Researcher: The binder covers a largely hydrophobic patch of helices and loops, edged with charged residues, on a TetR family transcriptional regulator C-terminal domain-containing protein from Actinomycetes.

The target sequence is: MDFWHRVVEPALAEPPGVRRLRAVCANSVDYLETPLLPGGCLMTAALTEYDSRPGRVRDAVAEVWSRWQDQLRTDLTTAVNNGELPAEFDTDQALFEIVAAGLALNAAMQLQHDQAAAGRASRAIERALDQT

The starting 66-residue minibinder is: MIDKEILKRARRLLKKYEGGLSVRELLESDDDIDEAEDAFIVLLDIYFFGEIDEEVIRRLFRRRRR

Predicted structure:
Amino acid sequence: MDFWHRVVEPALAEPPGVRRLRAVCANSVDYLETPLLPGGCLMTAALTEYDSRPGRVRDAVAEVWSRWQDQLRTDLTTAVNNGELPAEFDTDQALFEIVAAGLALNAAMQLQHDQAAAGRASRAIERALDQT
Amino acid sequence: MIDKEILKRARRLLKKYEGGLSVRELLESDDDIDEAEDAFIVLLDIYFFGEIDEEVIRRLFRRRRR
């Protein structure tokens, strides 16, 4: 089952903003800790194989990567505008940390088979959203 | 417009990836590398966004040799 149906589509039941962001993040962690694919997340695999290979594939991967982050940023920005997150919330920092947690989790599952990594990724995401 | 053959090829690429091939192996296993890359670009859109953004896809396709 593809990323859209596992991660994104179920989260659309939540309103835009922090609720949808949290749902996408929780679904992403579940997706990454469930080894449905021998090579892991298709985006991460494509990224690591092609990030240094100029051409149409790298351009496509970069485009998809950017659009994925823009979708997350939209929910964070909506959350700030709705008052769900503080007006001084550092959206760019949180986005970086959320993306980093996903990358670390994928690597931990693929290389180390680390059964504790999902919990660490979830806690990292919560800390990114709770900038106290 | 994205045609039915590219969609079929995109699904075949996904099946190969599910079978354990790397992304490089998917793209190098096809005699027509431009068609394989086109199909992979479409696969990424469907896989992550559930739909095809034809304007973005066509921009990426235009890198074909002319």

Modeller: The binder's third helix lies across that patch, flanked by its other helices. All structures and binding changes here are computed rather than measured.

Researcher: Should I expect R24L/I46V to leave binding intact, or change it?

Modeller: Leave it intact, by prediction. In binder helix 2, Leu24 keeps arginine's backbone hydrogen bond to target Glu49 and its packing against Tyr50 and Arg53. Binder position 46 stays marginal. The starting design remains the current lead.

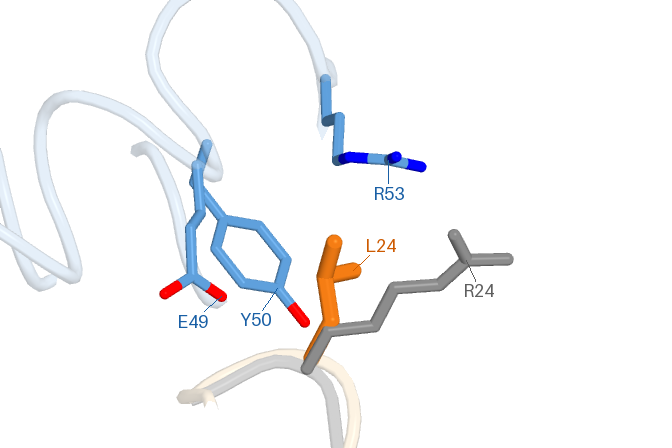
R24L beside target Glu49, Tyr50 and Arg53, with the old side chain gray, the new orange and target residues blue. The close-ups each come from a single predicted structure, whose polar contacts are dashed; some don't hold up in repeat predictions, and the text doesn't count them.

Researcher: Could F49L/V56A boost affinity?

Modeller: No, predicted binding stays level. Binder Leu49, ending helix 3, gains a backbone hydrogen bond to target Trp4 but loses Gln71. Binder Ala56 still meets target Glu63, while helix 2 loses its bonds to target Glu49.

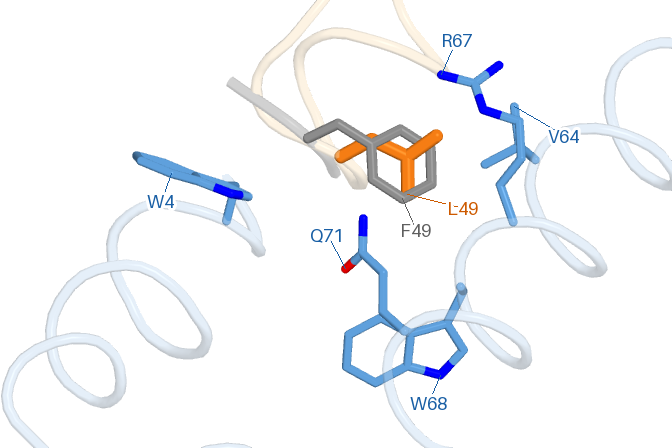
F49L with target Trp4, Val64, Arg67, Trp68 and Gln71.

Researcher: Is L43Y/L60I a stronger or weaker binder than the current lead?

Modeller: Weaker, in the model. Binder Tyr43 still rests on target Leu42, but Ile60 in binder helix 4 loses leucine's contacts with target Asp59 and Ala60. Some hydrophobic packing disappears elsewhere too, which may contribute.

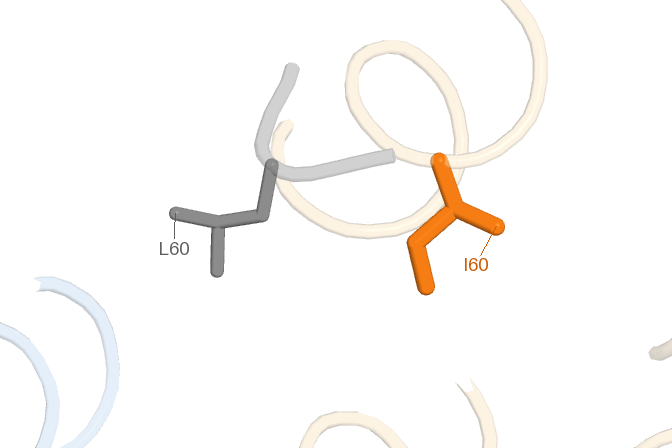
L60I, with the old binder overlaid on the new pose and no target residue close enough to draw.

Researcher: Would D38K/L44I change binding?

Modeller: It is expected to leave it intact. In binder helix 3, Lys38 gives up the salt bridge to target Arg56. Binder Ile44 loses target Ala60 but keeps Leu42, Val61 and Val64. That bridge appears dispensable here.

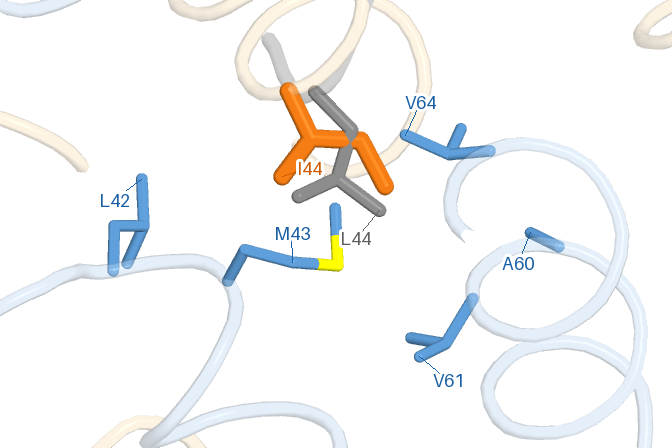
L44I among target Leu42, Met43, Ala60, Val61 and Val64.

Researcher: Could E18F/L43F strengthen binding?

Modeller: No, it reduces predicted binding. Both new phenylalanines touch target Leu42, but binder Tyr17 loses its hydrogen bonds to the backbone of target Gly39 and Gly40. The added rings may crowd it out of position.

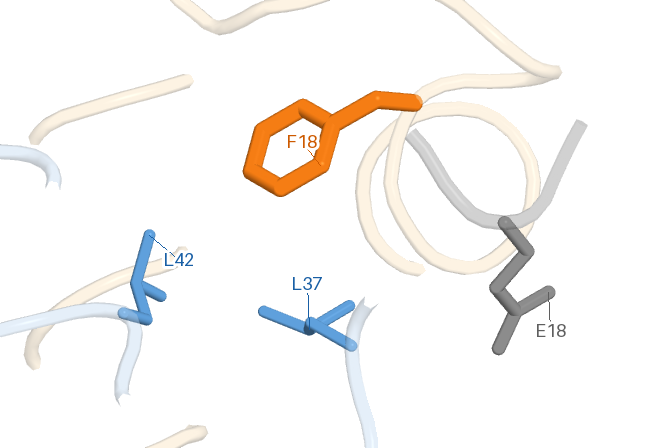
E18F near target Leu37 and Leu42, with the old binder overlaid on the new pose.

Researcher: Is R24K/L44M stronger or weaker than the current lead?

Modeller: Neither, it is modelled about on par. Binder Lys24 preserves arginine's charge and contacts. Binder Met44 keeps target Leu42 and Val64 but loses Ala60 and Val61; binder Phe40 picks up the latter, perhaps compensating.

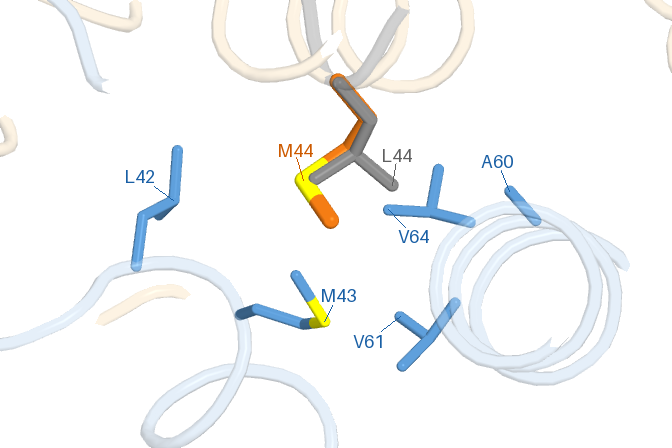
L44M among target Leu42, Met43, Ala60, Val61 and Val64.

Researcher: Should I expect F49L/D53A to change binding?

Modeller: Yes, for the better, by prediction, and it becomes the current lead. Binder Leu49 again bonds through its backbone to target Trp4, keeping Val64 and Arg67 while losing Trp68 and Gln71. Binder loop position 53 only grazes target Arg67, before and after. Since F49L brings no gain alongside V56A, the accompanying replacement seems to matter, though the contacts don't show why.

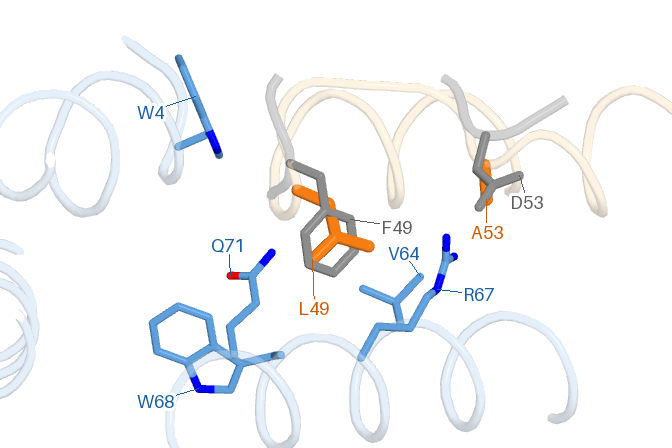
F49L/D53A with target Trp4, Val64, Arg67, Trp68 and Gln71.

Researcher: Could D38N/R63N raise affinity?

Modeller: No, it is predicted to lower it. Binder Asn38 trades the salt bridge to target Arg56 for a hydrogen bond, and binder Asn63, in helix 4, loses contact with that arginine. Because D38K is tolerated earlier, R63N is the likelier cause.

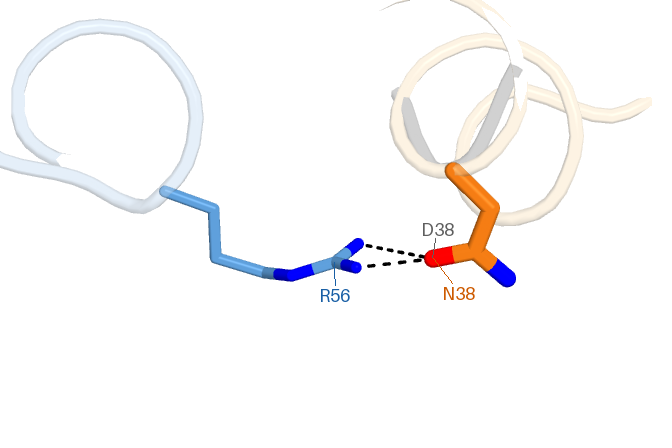
D38N beside target Arg56.

Researcher: Is the D34N/I41P design stronger or weaker?

Modeller: Weaker, as computed. Binder position 34 stays peripheral, while Pro41 keeps target Ala60 but loses Arg56. Proline lacks the backbone hydrogen a helix needs, so it may distort binder helix 3.

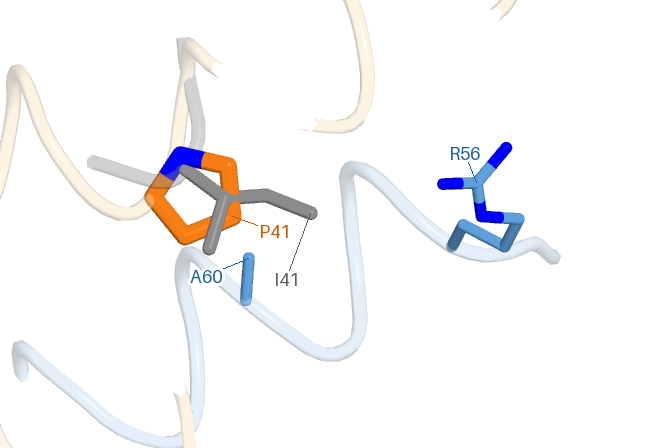
I41P beside target Arg56 and Ala60.

Researcher: Would D38E/R59Y leave binding intact?

Modeller: No, the predicted change is for the worse. Binder Glu38 preserves the bridge to target Arg56. In binder helix 4, Tyr59 exchanges a salt bridge with target Glu63 for a hydrogen bond to Arg56, possibly a poor trade.

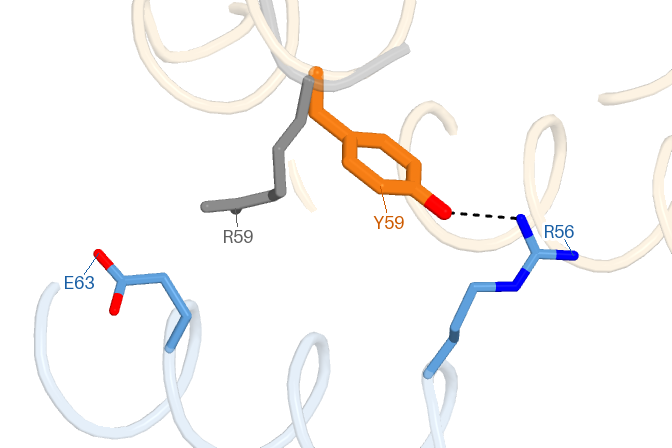
R59Y with target Arg56 and Glu63.

Researcher: Could S22T/F48V boost binding?

Modeller: Yes, it is predicted to, and both replacements join the current lead. Binder loop position 22 still only brushes target Glu49. In helix 3, binder Val48 loses target Phe3 but keeps Met43 and Val64. Binder Phe40 and Leu44 gain packing on target Leu42 and Met43 respectively, and binder Tyr47 bonds to that leucine's backbone. The smaller side chain may let the helix settle, though neither replacement is tested alone.

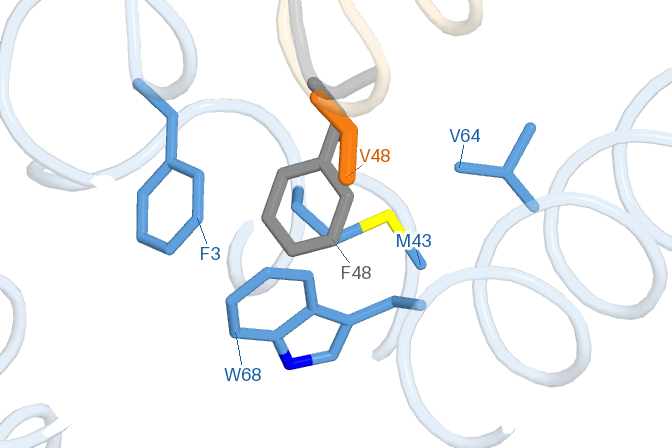
F48V with target Phe3, Met43, Val64 and Trp68.

Researcher: Is Y47D/R63Y stronger or weaker than that lead?

Modeller: Weaker, by prediction. Binder Asp47 loses tyrosine's hydrogen bond to target Tyr31 and its packing against Phe3, and puts negative charge beside target Asp2. Binder Tyr63 also lets go of target Arg56, so either could be responsible.

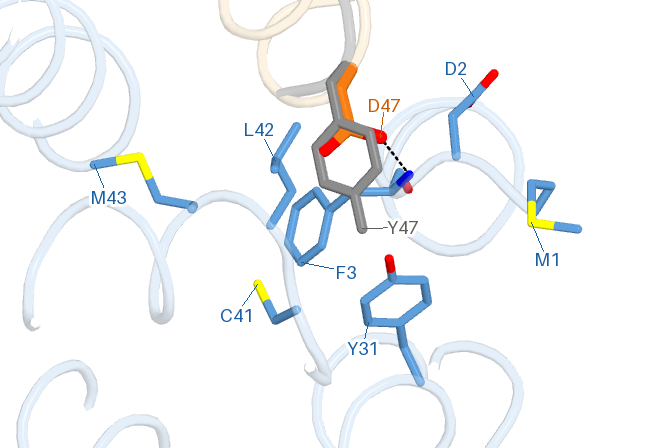
Y47D near target Asp2, Phe3, Tyr31 and Leu42.

Researcher: Should I expect D34E/Y47D to alter binding?

Modeller: Yes, for the worse, in the model. Binder position 34 hardly reaches target Arg56 either way. Binder Asp47 again loses target Tyr31 and sits near Asp2, suggesting that the missing ring and charge repulsion are costly.

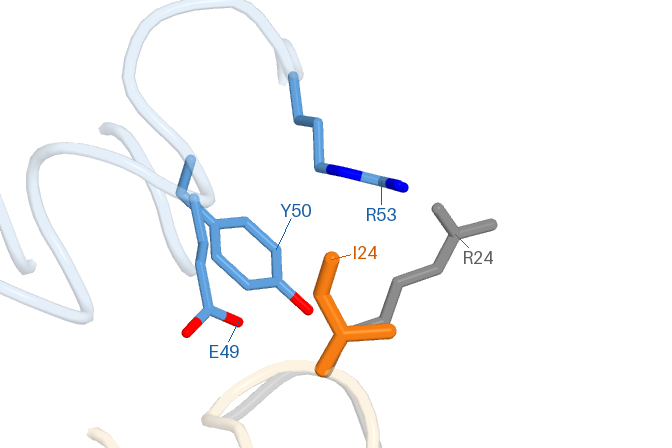
R24I beside target Glu49, Tyr50 and Arg53.

Researcher: Could R24I/R63Y improve affinity?

Modeller: No, it is expected to reduce it. Binder Ile24 retains target Glu49, Tyr50 and Arg53, and binder Tyr63 here lies against target Arg56. Both remove like-charge pairings, so the contacts don't explain the decline.

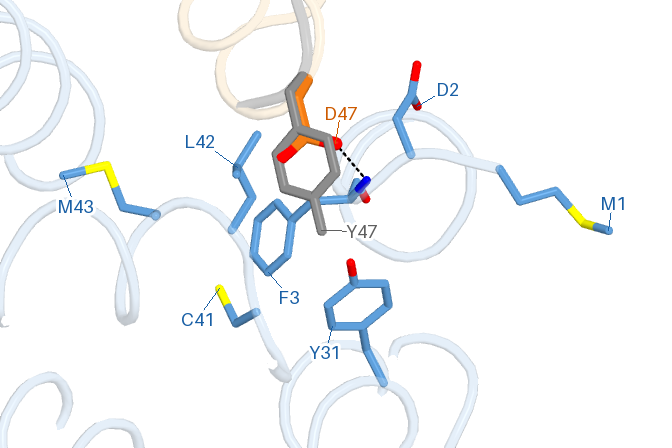
Y47D, from D34E/Y47D, near target Asp2, Phe3, Tyr31 and Leu42.

Researcher: Is R24I/Y47D a stronger or weaker binder?

Modeller: Far weaker, as predicted. The binder cannot be placed on the target with confidence, so no contacts can be trusted to explain it.

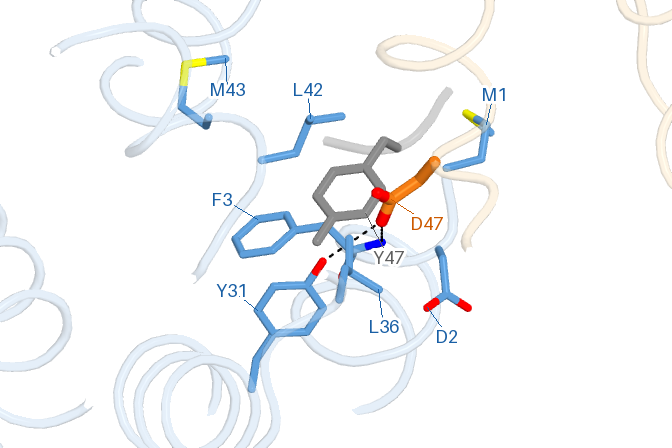
Y47D with target Asp2, Phe3, Tyr31, Leu36 and Leu42.

Researcher: Would Y17V/E18V preserve binding, or change it?

Modeller: Change it, much for the worse, by prediction. In helix 1, binder Tyr17 lies against target Leu37, Gly39, Leu42 and Ala45 and bonds to the loop backbone. Valine, short and without a hydroxyl, only skims target Leu42. Binder Val18 also loses glutamate's hydrogen bond to target Met1.

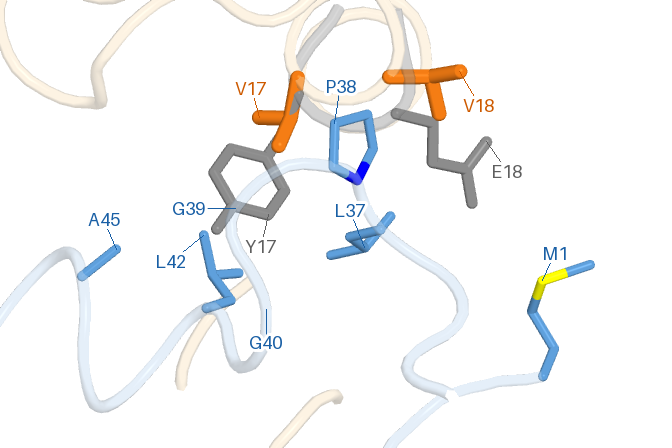
Y17V/E18V with target Met1, Leu37, Gly39, Gly40, Leu42 and Ala45.

Researcher: Which design is best overall?

Modeller: The one carrying S22T/F48V/F49L/D53A, which has a confidently modelled interface and is predicted to bind better than the start.

Its sequence is: MIDKEILKRARRLLKKYEGGLTVRELLESDDDIDEAEDAFIVLLDIYVLGEIAEEVIRRLFRRRRR

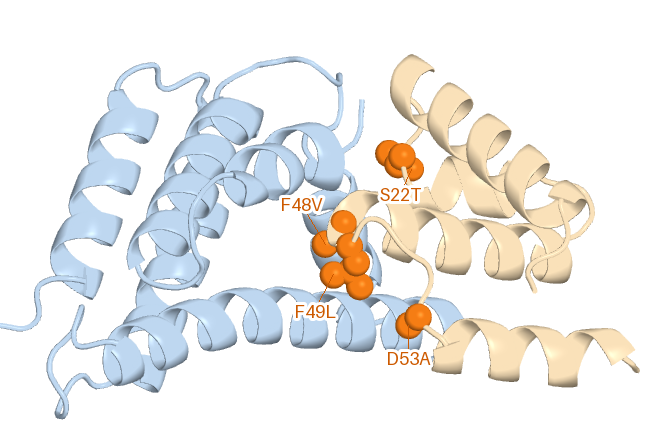
The final complex, with the target pale blue, the binder pale orange and side chains that differ from the start as orange spheres.

Researcher: What does this target want from a binder?

Modeller: The predictions favor tyrosines at binder positions 17 and 47, combining packing with hydrogen bonds to the target's glycine loop and Tyr31. Hydrophobic binder residues at 23, 27, 40, 41, 43 and 44 cover the central patch, with isoleucine or methionine tolerated at 44. Smaller aliphatic side chains suit 48 and 49, alongside Thr22 and Ala53. At the rim, binder Glu37 and Asp38 pair with target Arg56, though the latter bridge seems optional, and binder Arg59 and Arg63 look worth keeping.

Because the replacements come in pairs, individual blame is inferred. The predictions disfavor designs with aspartate at binder position 47, valines at 17 and 18, proline at 41 or aromatic rings at 43.